Substitutions in an antibody Fv modelled against a MoaD/ThiS family protein

The target was a MoaD/ThiS family protein, or possibly one domain of it, from a Planctomycetaceae bacterium. Its site comprised a largely hydrophobic patch of strands, the neighbouring loops and the C-terminal tail. All structures and binding effects described here were computed, and none was measured.

Target sequence: MANVTFHLEAQLRHLAQADQTTLELPEGASLIEGLQQLASKQPELAKYLVDADNNVQRSLLIVLNNQPVVPSDAAKHALNDGAEVVLLPPISGG

Starting Fv: VH: EVQLVESGGGLVQPGGSLRLSCVASGLTFDLGPMSWVRQAPGKGLEWVSAINGYEDSTYYSDSVKGRFTISRDSSMNTLYLQMDSLRVEDTAVYFCARSPYDEDSPLYAFIFNFAYWGQGTLVTVSS VL: QSVVTQPPSVSAAPGQKVTISCSGGSFNSRLIFVSWYQQLPGTAPKLLIYDNNKRPSGIPDRFSGSKSGTSATLDITGLQTGDEADYYCGTSDLSLITHVFGGGTKLTVL

A model of the two together, with the target as the first chain:
């Protein structure tokens, strides 16, 4: 099992009433699997994380271990033990 | 080949106004952020303002907020900086710079990696 | 605006290594992304490193960047006389949507 920390920023922090949450995931779980599990365990976040087809929301801003990751690549990134995932919803201008 | 060419610099008195332009060429249809960065004579770089391809959102450094307005022509190749209430400390070479937009994600609309630069236009504010 | 600090100057001989540091109070944030720029005299800056440690195409691997703790570094190995320039770090803050440059470092190759 891998412990993965999700840092929740902006509106996500408000909705979760928390700055972060940690999930235990199977070894070798992908980022998309991690996001799907987070959405399942915290339904108040779900519509910002995944779409109706359970794909990662294209507008979600993701930083994995200090590296930007685009939603379309989420299946390609493994979540190792101690992984840190920062999540922001889309930022409107102004 | 990407080229950025700034114009509109010149001499202006404190309290005056200037509008800078940056004409881009060689760009594909790319939504990456464009910025103004300035460098006072003999000094370092200072980020001034940006406009991104994601909803045309605008951002400003604290030193210019409320006085400068960034915009772009949606038909396209031109970035503008309207500079009002100019001060002596605004004296600098003003560069147009562009960050690449690497994917479908809006994340890179908010991270400024200045990959392309113009050669700058000089603004002098003095009485 | 945040202050981003660099040493004013560094020097080393041809063939040697130099490290240029960049620091600020918020550098331990996961929302800060560092880029590095070379500015030769009389020219516009040139991007060397982006996203903390990535090199654009055409930048040789003797330039490398890292970010750790409260600071970031640019390492230049195999110094050449043509590396003599001013070097700037830039920080993008994803929480504020701002960018702040360090004060710059003059590299002299002796």
């Amino acid at each position: 099992m891998a412990n993965v920390t999700f840092h929740l920023e902006a509106q996500l922090r408000h909705l979760a009433q928390a700055d972060q949450t940690t999930l235990e995931l199977p070894e070798g779980a992908s980022l998309i699997e991690g996001l799907q599990q987070l959405a399942s365990k915290q339904p108040e976040l779900a519509k910002y994380l995944v779409d109706a087809d359970n794909n990662v929301q294209r507008s979600l801003l993701i930083v994995l271990n200090n590296q930007p990751v685009v939603p379309s690549d989420a299946a390609k990134h493994a979540l190792n033990d101690g992984a840190e995932v920062v999540l922001l919803p889309p930022i409107s201008g102004g | 080949e990407v080229q950025l060419v700034e114009s509109g610099g010149g001499l202006v008195q404190p309290g005056g106004s200037l509008r800078l332009s940056c004409v881009a060429s060689g760009l594909t249809f790319d939504l990456g952020p464009m910025s103004w960065v300035r460098q006072a004579p003999g000094k370092g770089l200072e980020w001034v303002s940006a406009i991104n391809g994601y909803e045309d959102s605008t951002y400003y450094s604290d030193s210019v907020k409320g006085r400068f307005t960034i915009s772009r022509d949606s038909s396209m190749n031109t970035l503008y900086l309207q500079m009002d209430s100019l001060r002596v400390e605004d004296t600098a070479v003003y560069f147009c710079a562009r960050s690449p937009y690497d994917e479908d994600s809006p994340l890179y609309a908010f991270i400024f990696n200045f990959a392309y630069w113009g050669q700058g236009t000089l603004v002098t504010v003095s009485s | 605006q945040s202050v981003v600090t660099q040493p004013p100057s560094v020097s080393a001989a041809p063939g040697q290594k130099v490290t240029i540091s960049c620091s600020g109070g918020s550098f331990n944030s996961r929302l800060i992304f560092v880029s590095w720029y070379q500015q030769l005299p009389g020219t516009a800056p040139k991007l060397l490193i982006y996203d903390n440690n990535k090199r654009p195409s055409g930048i040789p691997d003797r330039f490398s960047g890292s970010k750790s703790g409260t600071s970031a570094t640019l390492d230049i190995t195999g110094l050449q006389t043509g590396d003599e320039a001013d070097y700037y770090c830039g920080t993008s803050d994803l929480s504020l949507i701002t960018h702040v440059f360090g004060g710059g470092t003059k590299l002299t190759v002796l």

Binder residues carry H: or L: for the heavy or light chain, and target residues have no prefix. Numbering is sequential along each chain. In the starting model, CDR-H3 covered Leu61, Pro68 and Val70, CDR-H2 met the tail, and the light chain reached His7, Glu84, Val86 and the Asn66 to Pro68 loop. A script chose the substitutions. Each design was built on and compared with the reference, the best design up to that point, initially the starting Fv.

1. The first design was H:E55D/H:P106F. H:Glu55 in CDR-H2 had grazed Ser92 and Gly93, and H:Pro106 in CDR-H3 had rested against Ser59 and Leu61. Predicted affinity decreased. No reliable binding mode emerged, so the effect of the shorter acid could not be separated from that of the aromatic ring.

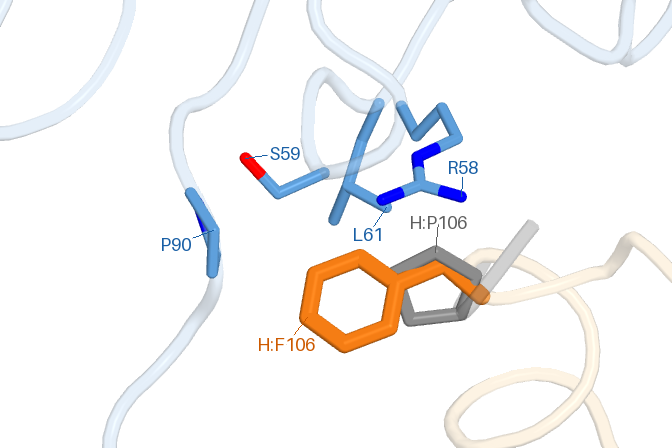
H:P106F near Arg58, Ser59, Leu61 and Pro90, with the old side chain gray, the new one orange and target residues blue. Here and below, any dashes link polar atoms that lie close in one sampled model; the text counts only contacts that most of the models share.

2. In H:S57T/H:T58Y/L:F33S, H:Ser57 had hydrogen-bonded to the Gly93 backbone, H:Thr58 had brushed Gly94, and L:Phe33 in CDR-L1 had covered Val63 and Pro68. The result was a predicted loss, with an uncertain pose. A small polar serine may have left that nonpolar surface poorly covered.

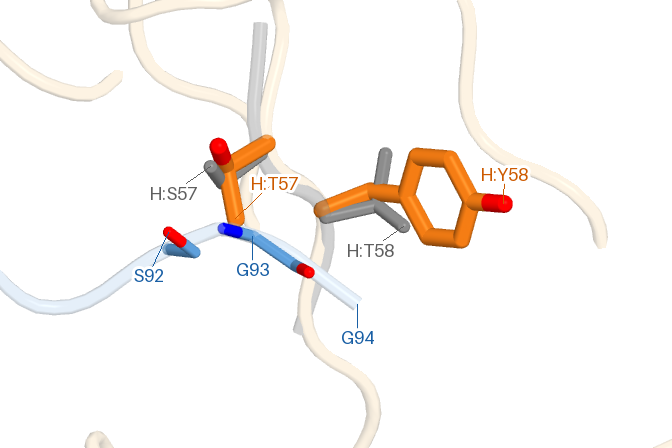
H:S57T/H:T58Y near Ser92, Gly93 and Gly94, with the variant laid onto the earlier design's pose.

3. H:Y54L/H:L107V/H:I111F replaced a CDR-H2 tyrosine lying on Pro90, a CDR-H3 leucine spanning Leu61 and Pro68, and an isoleucine that only skimmed Pro68. Predicted affinity was essentially unchanged, and the reference stood. H:Leu54 made no lasting contact and H:Val107 reached only Leu61, but H:Phe111 settled on Pro68 and H:Tyr108 gained Val70. H:Phe110 lost Ile91, and L:Arg30 no longer lay against Glu84. These shifts may have offset one another.

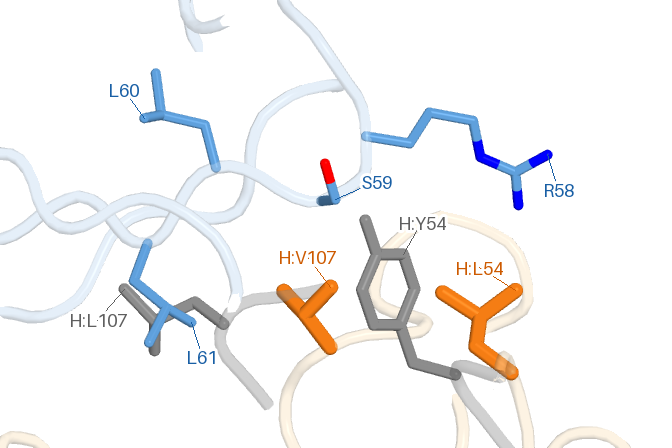
H:L107V/H:Y54L with Arg58, Ser59, Leu60 and Leu61, the old binder laid onto the new pose.

4. H:I111Y/L:R30Q altered the same isoleucine and a CDR-L1 arginine that had lain across His7 and Val86 and formed a salt bridge with Glu84. A predicted loss followed, and the complex could not be placed reliably. Glutamine is shorter and uncharged, so removal of the ion pair was a plausible cause, although the tyrosine may have contributed.

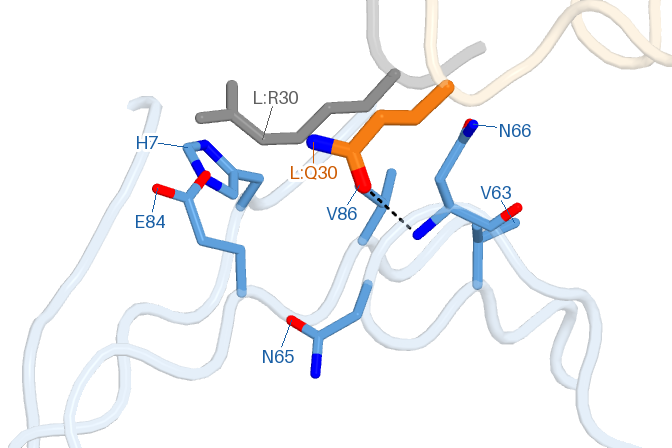
L:R30Q near His7, Glu84 and Val86.

5. H:S57T/H:S105D/L:L94I changed the serine bonded to Gly93, a CDR-H3 serine touching Val70, and a CDR-L3 leucine in faint contact with Val63, Leu88 and Ile91. Predicted affinity fell, and the model gave no dependable contacts. Placing a carboxylate against a valine could be costly because the charge would shed water without finding a partner.

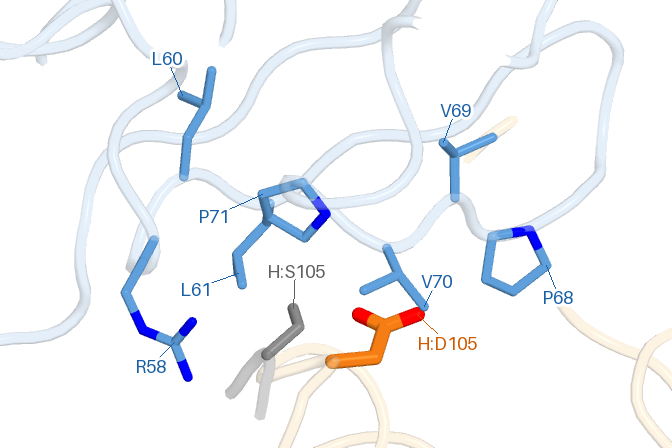
H:S105D near Leu61, Val69, Val70 and Pro71.

6. The next design was H:Y59E/H:P106L/L:F33H. H:Tyr59 in CDR-H2 had lightly touched Ile91 and Gly93, H:Pro106 had met Ser59 and Leu61, and L:Phe33 had covered Val63 and Pro68. This gave a predicted loss and an unresolved pose. Histidine, like serine earlier, may have been too polar for the surface under L:33.

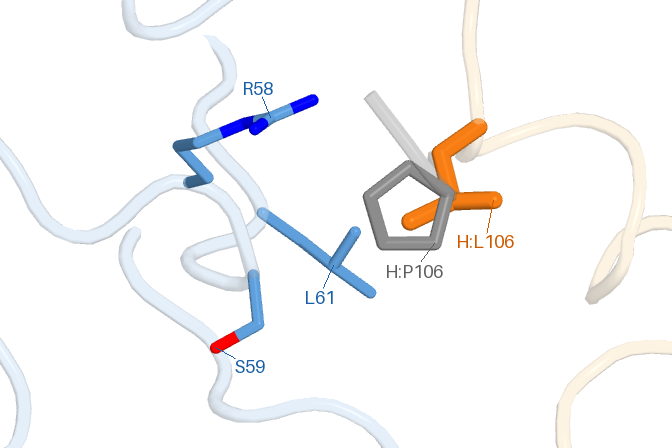
H:P106L near Arg58, Ser59 and Leu61.

7. H:Y54M/H:Y108F/H:F110I exchanged aromatic residues that had contacted Pro90, Pro68, and Leu61 with Ile91, respectively. There was no clear predicted change, and the reference was retained. H:Met54 and H:Phe108 had no stable partners, and H:Ile110 kept only Ile91. The salt bridge from H:Asp104 to Arg58 also disappeared, as did the contacts of H:Ser105 with Val70 and H:Pro106 with Ser59. The thinner interface did not explain the neutral outcome.

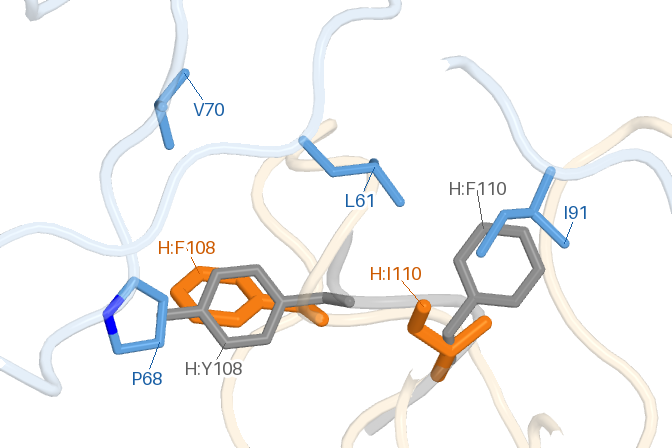
H:F110I/H:Y108F near Leu61, Pro68, Val70 and Ile91.

8. In H:T58S/H:F110Y/L:L31Q, H:Thr58 had been marginal at Gly94, H:Phe110 had sat against Leu61 and Ile91, and L:Leu31 in CDR-L1 had touched Glu9 and Val86. Predicted affinity decreased, with no trustworthy pose. The new hydroxyl and amide both introduced polarity beside aliphatic target residues, which may have been unfavourable.

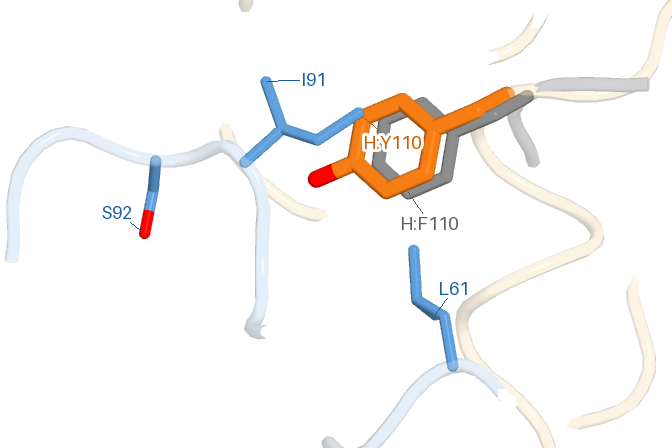
H:F110Y near Leu61, Ile91 and Ser92.

9. H:F110Y/L:L31F/L:D51N revisited two of those positions and added L:Asp51 in CDR-L2, which had contacted Pro68 and made a backbone hydrogen bond with Gln67. The outcome was a predicted loss, again without a settled pose. Tyrosine at H:110 had now accompanied two losses, whereas isoleucine had been tolerated. This suggested a preference for a fully nonpolar side chain, though no design tested it alone.

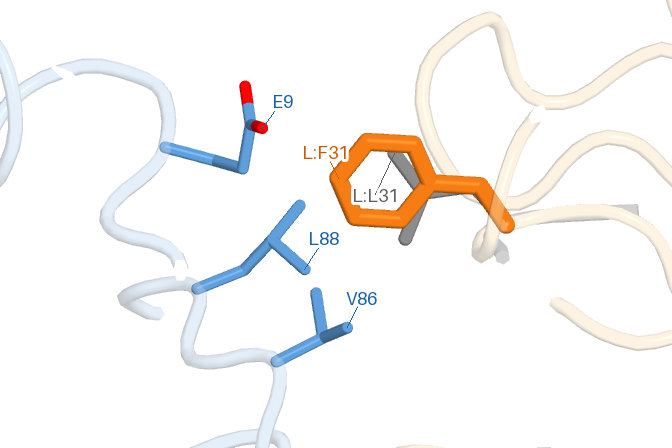
L:L31F near Glu9, Val86 and Leu88.

10. H:Y59R/L:R30S/L:L94V replaced the tyrosine near Ile91 and Gly93, the arginine paired with Glu84, and the leucine bordering Val63, Leu88 and Ile91. Predicted affinity dropped, and the binding mode was uncertain. As with glutamine, serine at L:30 lacked the charge and reach of arginine, a possible shared cause.

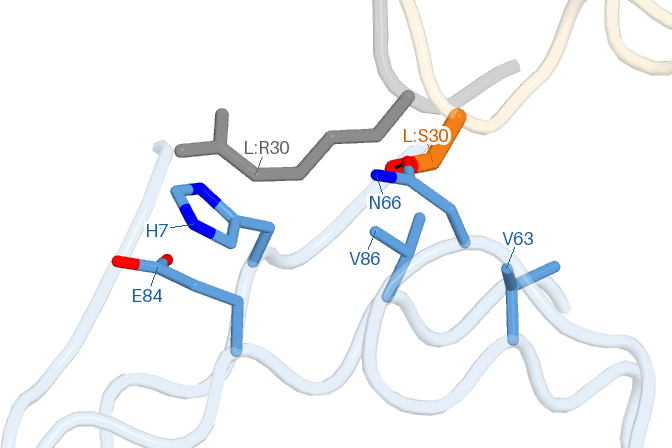
L:R30S near His7, Glu84 and Val86.

11. H:Y54H/H:S105H/L:D51G changed residues that had met Pro90, Val70, and Gln67 with Pro68, respectively. It produced a predicted loss and no reliable complex. Histidine, like aspartate, may have been too large and polar beside Val70, while glycine removed the side chain next to Pro68.

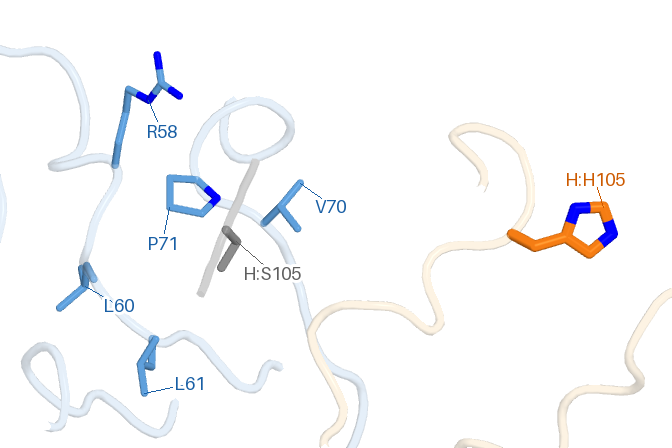
H:S105H near Leu61, Val70 and Pro71, with the variant laid onto the earlier design's pose.

12. In H:P106W/H:L107M/L:I97G, H:Pro106 had touched Ser59 and Leu61, H:Leu107 had spanned Leu61 and Pro68, and L:Ile97 in CDR-L3 had contacted Ile91. The design gave a large predicted gain and became the reference. H:Trp106 lay against Arg58 and Ser59, and H:Met107 added Ile62 to the leucine's contacts. L:Gly97 made no lasting contact, but H:Glu55 now hydrogen-bonded to Ser92, and H:Tyr59 to the backbones of Ile91 and Gly93. The H:Asp104 salt bridge was lost.

Flexible methionine may have fitted the hydrophobic patch more closely, and glycine may have made room for the tail. The broad indole could suit an arginine neighbour, but bulk alone seemed insufficient, since phenylalanine and leucine at H:106 had accompanied losses. No substitution could be credited individually.

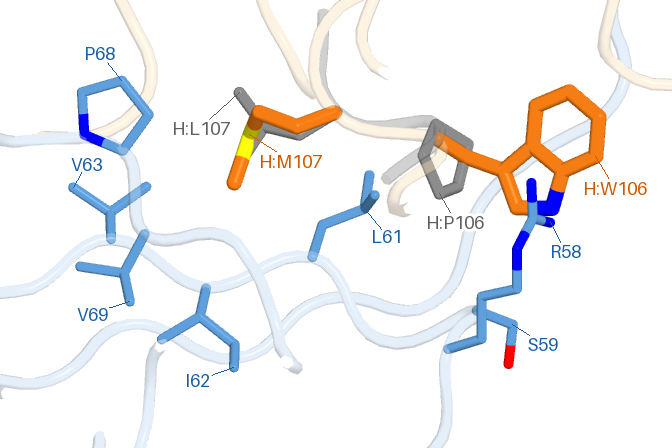
H:L107M/H:P106W near Arg58, Ser59, Leu61, Ile62 and Pro68.

13. H:F29S/L:F33L/L:N53S altered a CDR-H1 phenylalanine with no stable target contact, the phenylalanine over Val63 and Pro68, and a CDR-L2 asparagine that now only grazed Gln67. Predicted affinity decreased. L:Leu33 kept only Pro68, L:Ser53 and the L:Asp51 backbone bonded to Gln67, and H:Met107 gained Val69 and Val70. CDR-H2 lost its contact with Pro90 and hydrogen bonds to Ile91 and Gly93. H:Ser29 stayed off the target, but removing the ring may have loosened the heavy-chain loops.

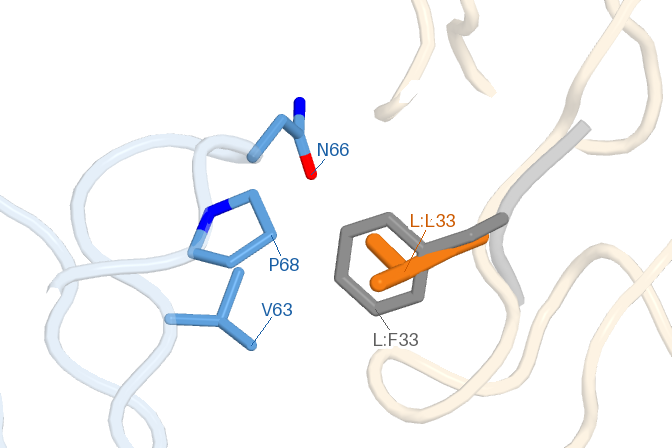
L:F33L near Val63, Asn66 and Pro68.

14. H:E55H/H:Y59S/H:E103Y replaced the hydrogen-bond partners of Ser92 and of Ile91 and Gly93, along with a CDR-H3 glutamate that had a backbone hydrogen bond with Arg58. A large predicted loss resulted. None of the new residues held a contact, H:Tyr54 left Pro90, and H:Ser57 released Gly93. Giving up these interactions with nothing in return probably accounted for the decrease.

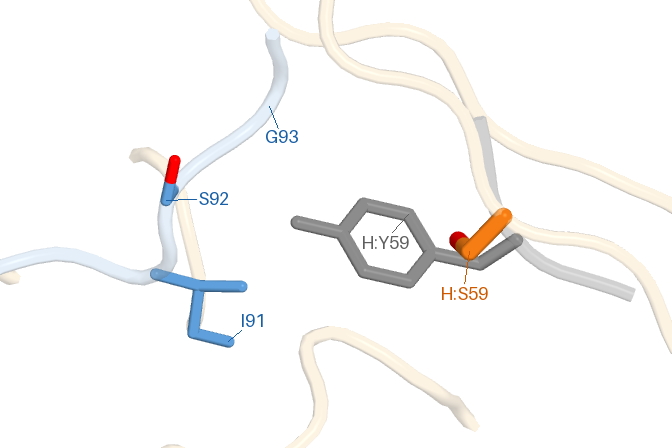
H:Y59S near Ile91, Ser92 and Gly93.

15. L:F33L/L:L94M changed the ring over Val63 and Pro68 and a leucine that, in this reference, lay against Leu61 and Leu88. Predicted affinity fell sharply. L:Leu33 retained Pro68, while L:Met94 touched Leu61 and Val63 but not Leu88. H:Met107 gained Val70 and L:Asp51 bonded to Gln67, but CDR-H2 lost interactions with Pro90, Ser92 and Gly93. With isoleucine and valine also appearing in losses, L:94 may have needed the particular shape of leucine.

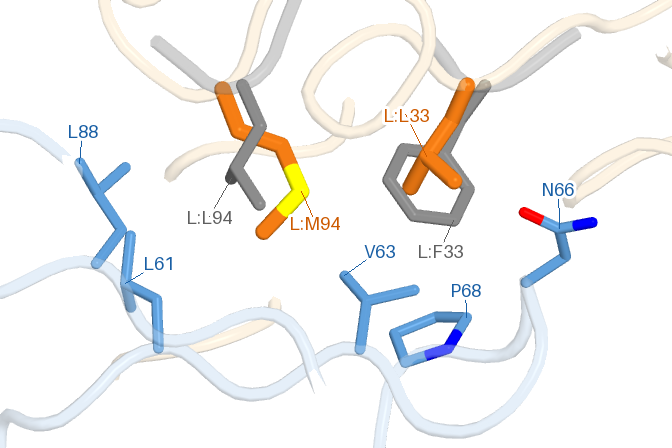
L:L94M/L:F33L near Leu61, Val63, Pro68 and Leu88.

16. H:D30S/L:S92G/L:G97I changed residues in CDR-H1 and CDR-L3 that had no persistent target contact, restoring the original isoleucine at L:97. The predicted loss was large. Of the new residues, only L:Ile97 touched the target, at Ile91. H:Tyr108 gained Leu61, but the hydrogen bonds from H:Glu55, H:Ser57 and H:Tyr59 to Ser92 and Gly93 disappeared. This was consistent with isoleucine crowding the tail, although a glycine at L:92 could also have unsettled CDR-L3.

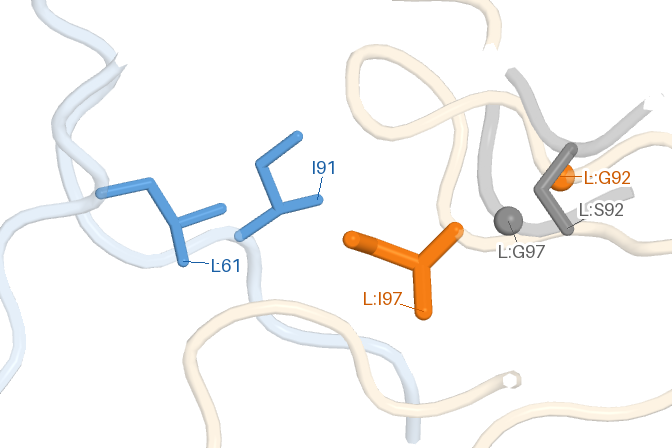
L:G97I/L:S92G near Leu61 and Ile91.

17. In H:G32I/H:Y54L/L:F33L, H:Gly32 in CDR-H1 had made no lasting contact, H:Tyr54 had rested on Pro90 and Ser92, and L:Phe33 had covered Val63 and Pro68. Predicted affinity increased, and this design became the reference. Neither new heavy-chain residue engaged the target, and L:Leu33 kept Pro68. L:Arg30 gained a hydrogen bond to His7, and L:Asp51 a backbone bond with Gln67. However, CDR-H2 lost bonds to Ile91, Ser92 and Gly93, and H:Glu103 approached the like-charged Asp73.

The contacts did not readily explain the gain. L:F33L had also appeared in two losses, so its value seemed to depend on its companions, and broken tail bonds alone evidently did not dictate an outcome.

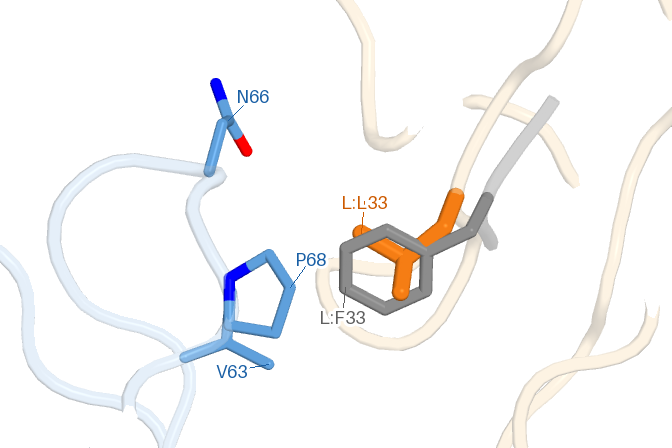
L:F33L near Val63, Asn66 and Pro68.

18. L:N53S/L:H99Y replaced an asparagine that in this reference hydrogen-bonded to Gln67 and a CDR-L3 histidine with no stable target contact. The result was a predicted gain, and both substitutions were kept. L:Ser53 preserved the Gln67 bond with a shorter side chain, and L:Tyr99 remained off the target. The contacts offered no clear cause, though tyrosine may have supported the neighbouring loops.

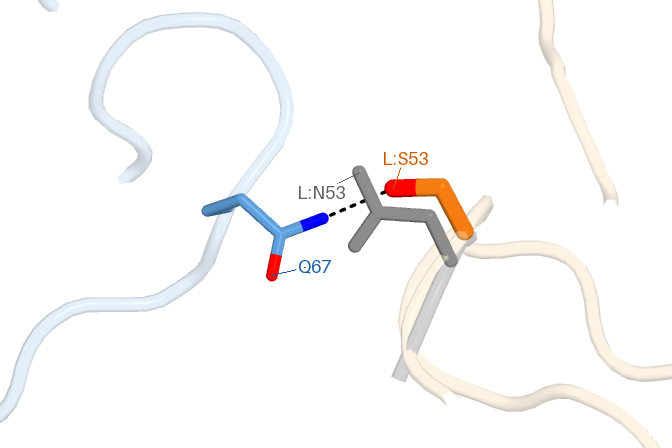
L:N53S beside Gln67.

Design 18 was the best overall, with a confidently modelled interface and a large predicted gain over the starting Fv. It carried H:G32I/H:Y54L/H:P106W/H:L107M and L:F33L/L:N53S/L:I97G/L:H99Y.

Final Fv: VH: EVQLVESGGGLVQPGGSLRLSCVASGLTFDLIPMSWVRQAPGKGLEWVSAINGLEDSTYYSDSVKGRFTISRDSSMNTLYLQMDSLRVEDTAVYFCARSPYDEDSWMYAFIFNFAYWGQGTLVTVSS VL: QSVVTQPPSVSAAPGQKVTISCSGGSFNSRLILVSWYQQLPGTAPKLLIYDNSKRPSGIPDRFSGSKSGTSATLDITGLQTGDEADYYCGTSDLSLGTYVFGGGTKLTVL

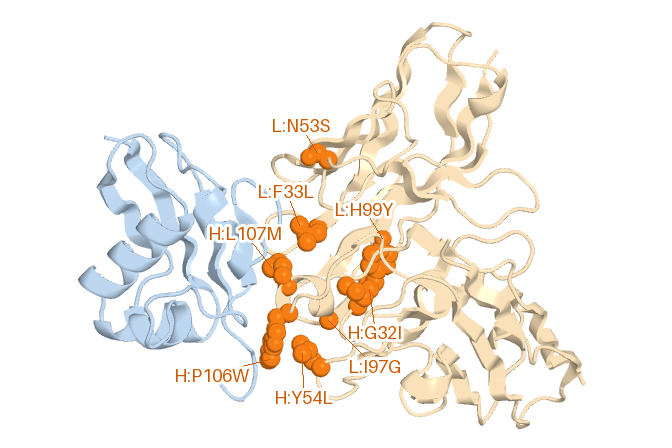
The whole final complex, with the target pale blue, the binder pale orange and side chains that differ from the start as orange spheres.

The predictions favoured a hydrophobic CDR-H3 over the centre of the site. Tryptophan at H:106 met Arg58, Ser59 and Pro90, and methionine at H:107 spanned Leu61, Ile62, Pro68 and Val70. Around them, the favoured pattern was a small serine at H:105 and tyrosine at H:108 beside Val70, with nonpolar residues at H:110 on Leu61 and at H:111 and L:33 on Pro68.

At the edge, the predictions favoured arginine at L:30 against His7 and Val86, leucine at L:31 against Glu9 and Leu88, and hydrogen bonds from L:Asp51, L:Asn52 and L:Ser53 to Asn66 and Gln67. The best designs also kept leucine at L:94 and glycine at L:97. The Arg58 salt bridge and the CDR-H2 bonds to the tail were absent from the final interface.

The predictions argued against shortening L:Arg30, enlarging H:Ser105, adding polarity at H:110 or L:33, and replacing H:Tyr59, L:Leu31, L:Asp51 or L:Leu94. Because every design combined substitutions, these preferences remained inferences.